# Antibody Fv variants against an HK97 gp10 family phage protein

The binder covers a surface made mostly of loops and strands on an HK97 gp10 family phage protein from Actinomycetes. This surface mixes basic side chains with aromatic rings and exposed backbone. Structures and binding outcomes alike are computed, and none has been measured.

Target sequence: MPTYETLPRFAADLDRLTLEQRRKFRQTVAAFVEDLRAGGRFRAGLRVKRVQRATGIYELTWSMGTGPAGRATWQYGPARRPDTPHVIWRRIGTHDILTGP

Starting Fv: VH: QVQLVQSGAEVKKPGASVKVSCKASGYTIADYDMNWMRQAPGQGLEWMGWIDPDQDSITYADKFQGRVTFTLDTSISTAYMELSRLRSDDTAVYYCARPSQPLQPQLAYWGQGTLVTVSS VL: DVVMTQSPLSLPVTLGQPASISCRSSQSVLSDSGLSYLHWYLQKPGQSPQLLIYLASYRASGVPDRFSGSGSGTDFTLKISRVEAEDVGVYYCMQVLQLPFTFGQGTKLEIK

The two are predicted to dock like this:
Amino acid sequence: MPTYETLPRFAADLDRLTLEQRRKFRQTVAAFVEDLRAGGRFRAGLRVKRVQRATGIYELTWSMGTGPAGRATWQYGPARRPDTPHVIWRRIGTHDILTGP
Amino acid sequence: QVQLVQSGAEVKKPGASVKVSCKASGYTIADYDMNWMRQAPGQGLEWMGWIDPDQDSITYADKFQGRVTFTLDTSISTAYMELSRLRSDDTAVYYCARPSQPLQPQLAYWGQGTLVTVSS
Amino acid sequence: DVVMTQSPLSLPVTLGQPASISCRSSQSVLSDSGLSYLHWYLQKPGQSPQLLIYLASYRASGVPDRFSGSGSGTDFTLKISRVEAEDVGVYYCMQVLQLPFTFGQGTKLEIK
Repeated sequence: MPTYETLPRFAADLDRLTLEQRRKFRQTVAAFVEDLRAGGRFRAGLRVKRVQRATGIYELTWSMGTGPAGRATWQYGPARRPDTPHVIWRRIGTHDILTGP
Repeated sequence: QVQLVQSGAEVKKPGASVKVSCKASGYTIADYDMNWMRQAPGQGLEWMGWIDPDQDSITYADKFQGRVTFTLDTSISTAYMELSRLRSDDTAVYYCARPSQPLQPQLAYWGQGTLVTVSS
Repeated sequence: DVVMTQSPLSLPVTLGQPASISCRSSQSVLSDSGLSYLHWYLQKPGQSPQLLIYLASYRASGVPDRFSGSGSGTDFTLKISRVEAEDVGVYYCMQVLQLPFTFGQGTKLEIK
């Protein structure tokens, strides 16, 4: 099972989301974790991409229903368990987080 | 049992091109970015760039932009690096390498290297 | 480009004794997540490089615990607590925070 941690900025970002937006993110994370457990080749619907000019930082994208798509930035961290991926969640919000990913 | 096996040594004249192959086994080559490095005699390693088949994107280090081309043939699990307009200071051992995890730059698996000698 | 400077460039060591290699970067390689994007490789004679330490201080899979890395930002150290004959080769640090990725010039470790 992959492990994770969050940066303080991510926690603050998350607090700004509505309960419904948090629920949609949790659904998105379930798919992300499933693909990460299966070897880290992510399904197209998650739109996992490198963040330009930010080496080692990735984004993923999902529908928030209404308004702009949700986005989160993340990176791999040092393994917490042998041979197990570790994820560091950096930011969550909309496209605006990509100015400070 | 991940393994990267590169093509044999090459001797070239200035102005020519060289194409080095890197055959992958023990994994699906399209699942990981492939990185290219070189090591000139008496100098440190240089990162030349990578090809990322999942994102269909290529990054070349600025020093090599315009002279280097990375390609991938997934049908034979082989990556290629072609360097054109060779100069004597392109003499080096060239390496392919892939990361331990997709898109992480911690290069865990390396090819054996290919010596390219450029001399008149 | 971030310049990586290793010292010493040549390191003769008595078998069983400790060894220490320094790596300094011209710019910080500390990310805002608190991780330093600095790796250490060993290139044994006649071989390609192998990963020893990633993110300054984490041992790669299969690397003996006599190898350790430390440092943050711009100053990094690789230590070998007790040098063995199989540790002979050239050690490189590599920064992977800023493109282009860059290596130090190498430290050749030899048994004297």

Binder residues are labelled VH or VL and numbered sequentially along each chain, without an antibody numbering scheme. Each round compares a mutation with the parent, the best design up to that point.

## 1. VH W50K

The VH W50K variant's predicted grip on the target is looser than the parent's. VH W50, in CDR-H2, lies against target R50, whereas the lysine variant cannot be placed reliably. An indole ring offers a broad face to an arginine, and lysine probably both removes that surface and brings a like charge close. The starting design remains the parent.

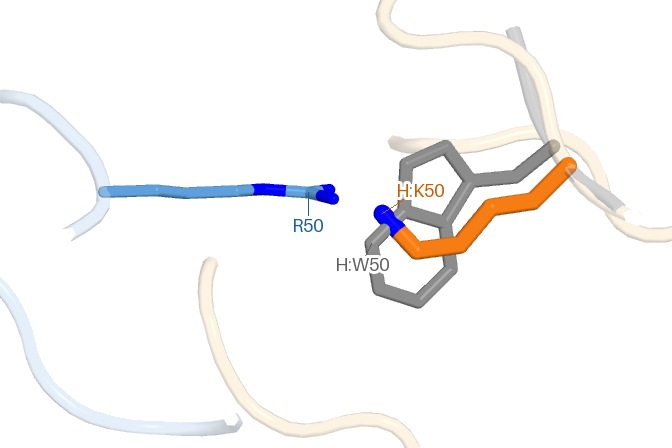
VH W50K beside target R50, with the variant laid onto the parent's pose, the old side chain in gray, the new one in orange and the target in blue. The close-ups each come from a single predicted structure, whose polar contacts are dashed; some don't hold up in repeat predictions, and the text doesn't count them.

## 2. VH L103M

The VH L103M variant is predicted to bind about as tightly as the parent. In CDR-H3, leucine and methionine both rest against target R50 and Y58, and both hydrogen-bond to Y58 through the backbone. A flexible hydrophobic side chain of similar size apparently does the same job. Leucine is retained.

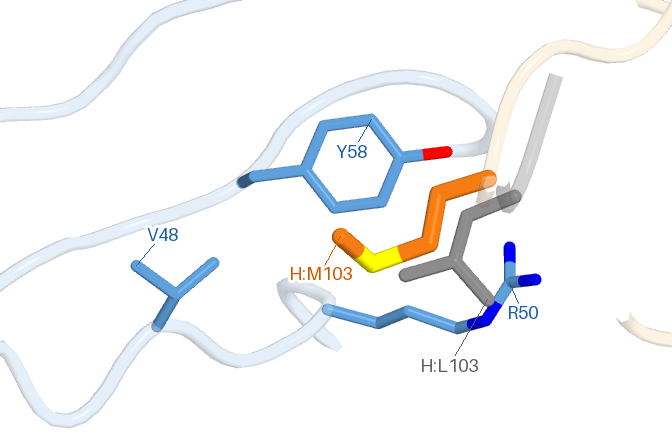
VH L103M with target V48, R50 and Y58.

## 3. VH Q104P

Carrying VH Q104P, the binder is expected to attach less firmly. The parent's glutamine, in CDR-H3, packs against target Y76, but the variant's pose is too uncertain to assign contacts. Proline restricts the backbone and lacks an amide hydrogen, so it may disturb the shape of the loop. The mutation is dropped.

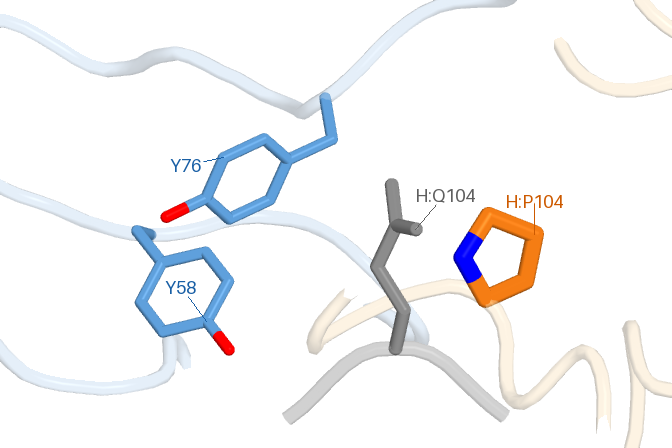
VH Q104P with target Y58 and Y76.

## 4. VH Q101F

The mutation here is VH Q101F, and it helps predicted binding. Glutamine at this CDR-H3 position only grazes target Y76, while phenylalanine settles against target L36, G39, G40, Y76 and P85. The ring probably suits this patch because it can cover nonpolar side chains and lie close to the backbone at the glycines. Although VH L103 loses its contact with target R50, the variant becomes the parent.

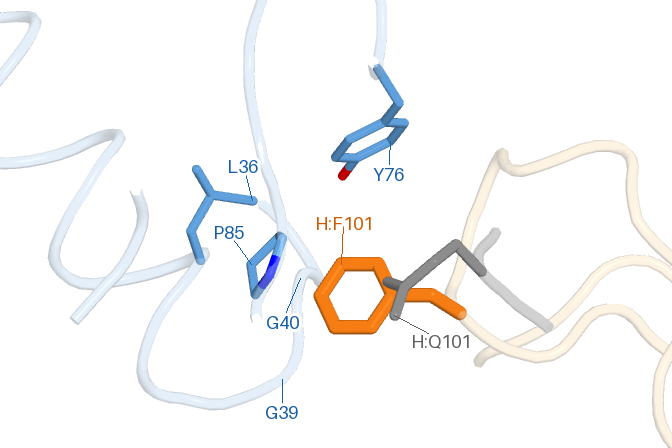
VH Q101F with target L36, G39, G40, Y76 and P85.

## 5. VL L99Q

Modelled binding under VL L99Q is impaired. The CDR-L3 leucine makes marginal contact with target T55, and glutamine makes no consistent contact. Elsewhere, VH D54 gains a salt bridge to target R41 and VL Y37 meets target G56, while VL S33 leaves target L7. These mixed changes do not clearly explain the result. The parent is unchanged.

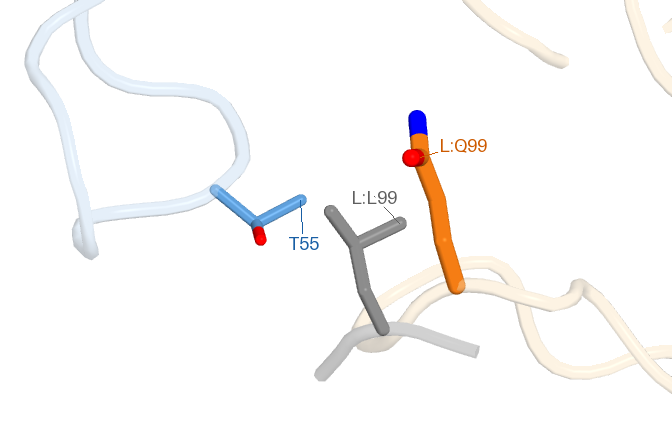
VL L99Q with target T55.

## 6. VH W50D

VH W50D seems to hurt binding in the prediction. The tryptophan's packing against target R50 disappears, and aspartate forms no lasting contact despite its complementary charge. A new hydrogen bond from the VH P102 backbone to target Y76 does not make up the difference. Since both lysine and aspartate fare worse here, the likely common cause is loss of the large aromatic surface. Tryptophan stays.

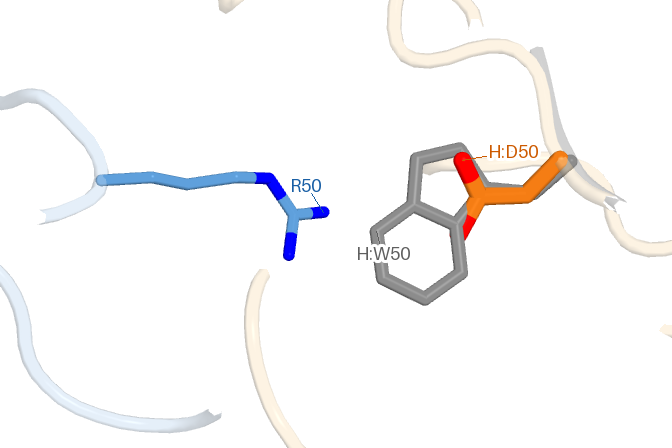
VH W50D with target R50.

## 7. VH D52A

The VH D52A variant's computed grip is far looser than before. VH D52, in CDR-H2, forms a salt bridge with target R50, and with alanine the complex has no dependable pose. A methyl group offers neither charge nor hydrogen bonding, so the outcome suggests that this carboxylate is important for holding the arginine. The parent keeps aspartate.

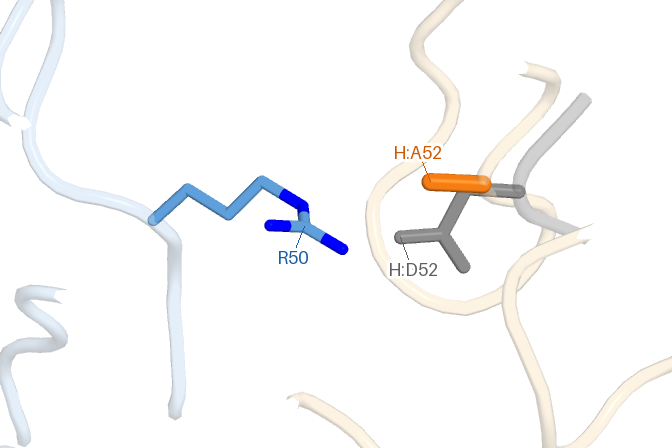
VH D52A with target R50.

## 8. VH L103G

The VH L103G variant is predicted to bind about as tightly as the parent. Leucine packs against target Y58 and hydrogen-bonds to it through the backbone, whereas glycine only brushes target T55, G56 and Y58.

The surrounding contacts also shift. VH F101 gains target G77 and loses L36, and VH P102 packs against target Y76. The salt bridge from VH D33 to target R50 is lost, as is the hydrogen bond from VH Q55 to the target V48 backbone. A more flexible loop may let the gains offset the losses in this parent. The mutation is not carried forward.

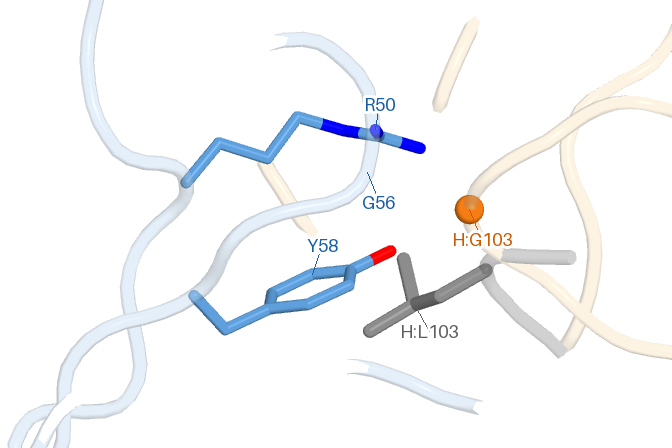
VH L103G with target R50, G56 and Y58, the old binder laid onto the new pose.

## 9. VL V96D

With VL V96D, the binder is expected to attach much less firmly. The CDR-L3 valine scarcely reaches target T55, and the aspartate variant yields no trustworthy placement. So faint a contact does not explain so large an effect. One possibility is that a charge at this position unsettles the packing of the binder's own loops. Valine is kept.

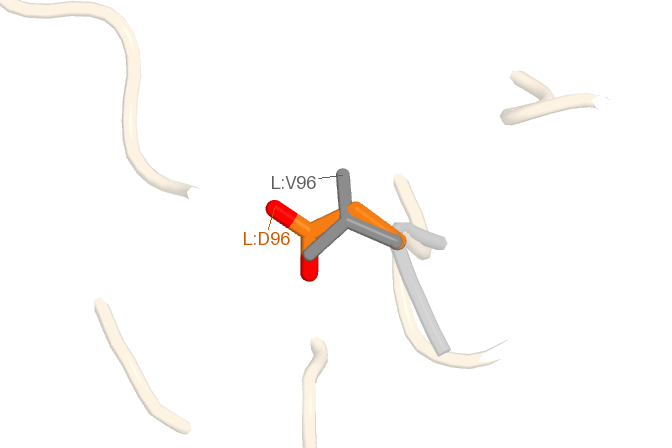
VL V96D, with no target residue near enough to be drawn.

## 10. VH P105L

This round introduces VH P105L, which greatly helps predicted binding. Proline at this CDR-H3 position has no persistent contact, while leucine packs against target T55. The VH P102 backbone also gains a hydrogen bond to target Y76. Leucine may cover the threonine's methyl group, and removing proline may let the loop fit more closely, though the round cannot separate these effects. The variant becomes the parent, carrying VH Q101F and P105L.

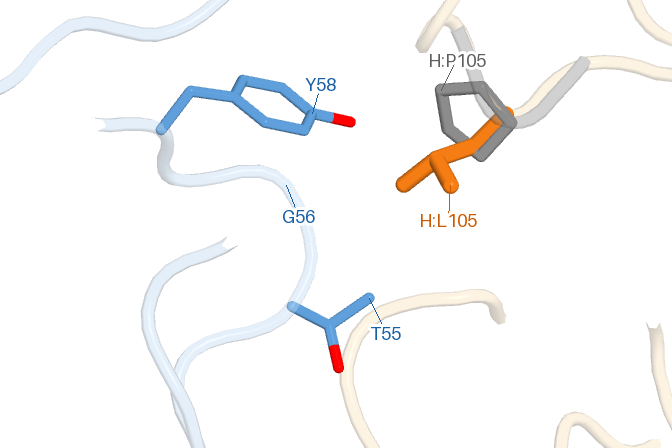
VH P105L with target T55, G56 and Y58.

## 11. VH L103G

Under VH L103G, modelled binding is impaired relative to the current parent. Leucine now lies against target W74 as well as Y58. Glycine keeps the backbone hydrogen bond to target Y58 but gives up the packing, and no new contacts appear elsewhere. The same mutation is neutral in round 8, which suggests that the side chain matters more once VH L105 is present. The parent stands.

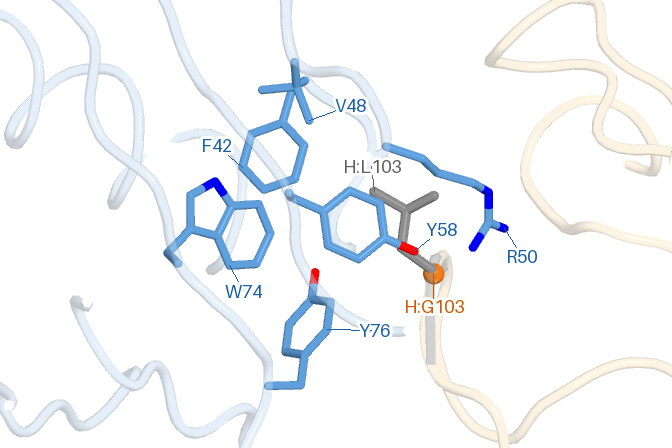
VH L103G with target F42, V48, R50, Y58, W74 and Y76.

## 12. VL Y54P

The VL Y54P variant's predicted hold on the target is looser. This framework tyrosine rests on target P78 and hydrogen-bonds to the target A79 backbone, and proline does neither. New contacts of VH Y32 with target G40 and VH F101 with target T84 do not compensate. Aromatic rings pack well against proline rings, so losing that pairing and the hydrogen bond plausibly explains the decline. Tyrosine is retained.

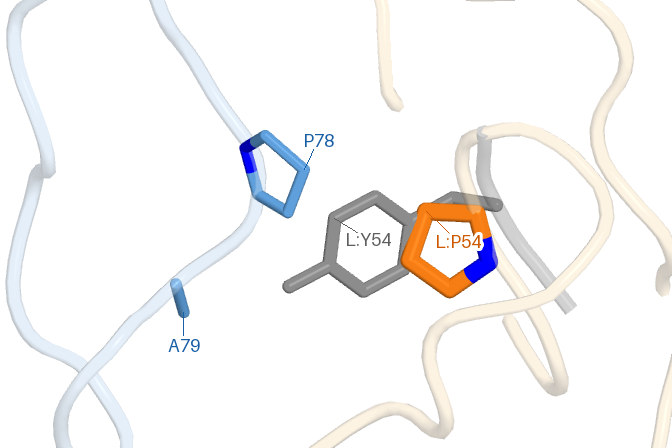
VL Y54P with target P78 and A79.

## 13. VH Q104P

Carrying VH Q104P, the current parent is expected to attach far less firmly. Glutamine lies against target Y76, whereas proline meets target G56. VH P102 and L103 both take up packing against target Y76, but their backbone hydrogen bonds, to target Y76 and Y58 respectively, are lost. VH P102 also leaves target G40. Together with round 3, this suggests that proline distorts CDR-H3, here at the expense of its backbone hydrogen bonds. The mutation is dropped.

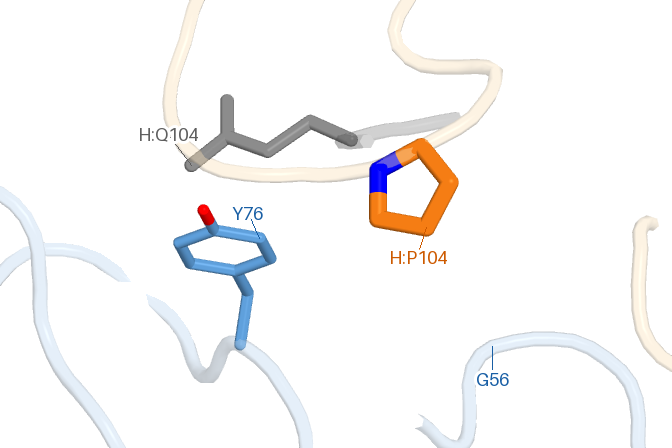
VH Q104P with target G56 and Y76.

## 14. VH D54Q

VH D54Q appears to help computed binding. The CDR-H2 aspartate has no stable partner on the target, while glutamine hydrogen-bonds to the backbone of target G40 and F42. Glutamine is longer and can both donate and accept hydrogen bonds, which probably suits this exposed backbone better than a short carboxylate does, even with target R41 nearby. The variant becomes the parent.

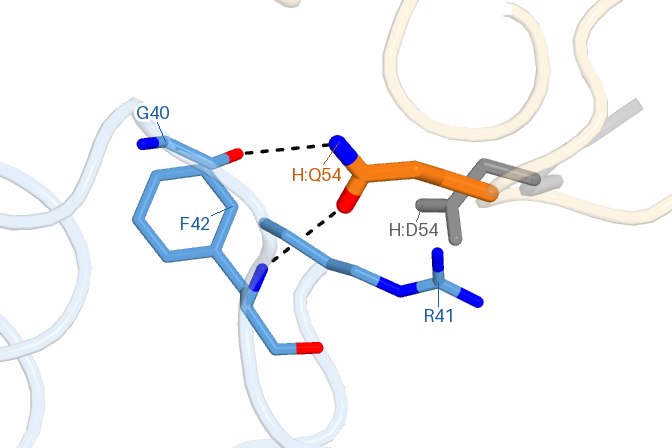
VH D54Q with target G40, R41 and F42.

## 15. VL Y37H

Predicted binding under VL Y37H is essentially preserved. The CDR-L1 tyrosine packs against target G56 and hydrogen-bonds to target Q75, while histidine only skims Q75. VH Q55 also loses its packing against target R50, and the VL L97 backbone loses its hydrogen bond to target T55. The contacts do not explain why these losses cost so little. Tyrosine stays.

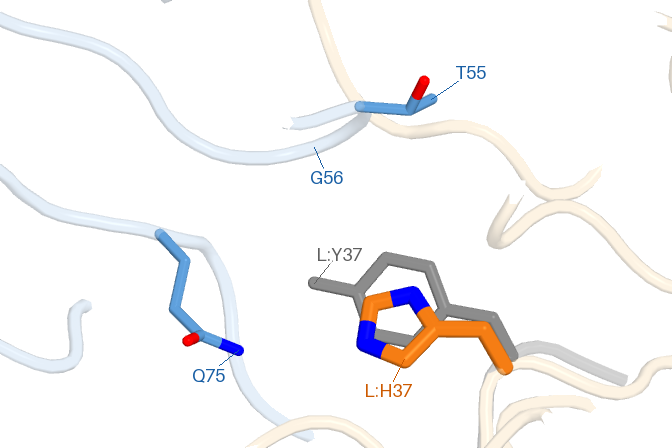
VL Y37H with target T55, G56 and Q75.

## Final design

The best design overall is the round 14 variant, carrying VH D54Q, Q101F and P105L with VL unchanged. It is predicted to bind far better than the starting Fv, and its interface is modelled with confidence.

Final Fv: VH: QVQLVQSGAEVKKPGASVKVSCKASGYTIADYDMNWMRQAPGQGLEWMGWIDPQQDSITYADKFQGRVTFTLDTSISTAYMELSRLRSDDTAVYYCARPSFPLQLQLAYWGQGTLVTVSS VL: DVVMTQSPLSLPVTLGQPASISCRSSQSVLSDSGLSYLHWYLQKPGQSPQLLIYLASYRASGVPDRFSGSGSGTDFTLKISRVEAEDVGVYYCMQVLQLPFTFGQGTKLEIK

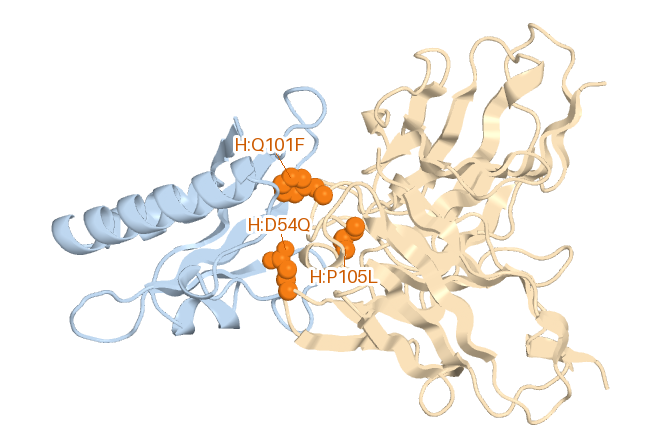
The final complex, with the target in pale blue, the binder in pale orange and the side chains that differ from the start as orange spheres.

## What the target asks of a binder

Around target R50, the predictions favor an aromatic face at VH 50 together with a carboxylate at VH 52. Nearby, they prefer glutamine to aspartate at VH 54, where it bonds to the target backbone. VH D31, VH D33 and VL D32 pair with target R41, R50 and R90 respectively, although no round mutates them.

In CDR-H3, the predictions favor hydrophobic side chains: phenylalanine at VH 101 for the patch around target L36, Y76 and P85, and leucine at VH 105 for target T55. With that leucine present, VH 103 does better as leucine than as glycine, and methionine is tolerated there in the starting design. On VL, the predictions favor tyrosine at 54 against target P78, while position 37 accepts tyrosine or histidine.

The changes to avoid, on these predictions, are lysine or aspartate at VH 50, removal of the acid at VH 52, and proline in place of VH Q104 or VL Y54. VL 96 and 99 are best left nonpolar, as the polar replacements tried lower predicted binding even though these positions hardly contact the target.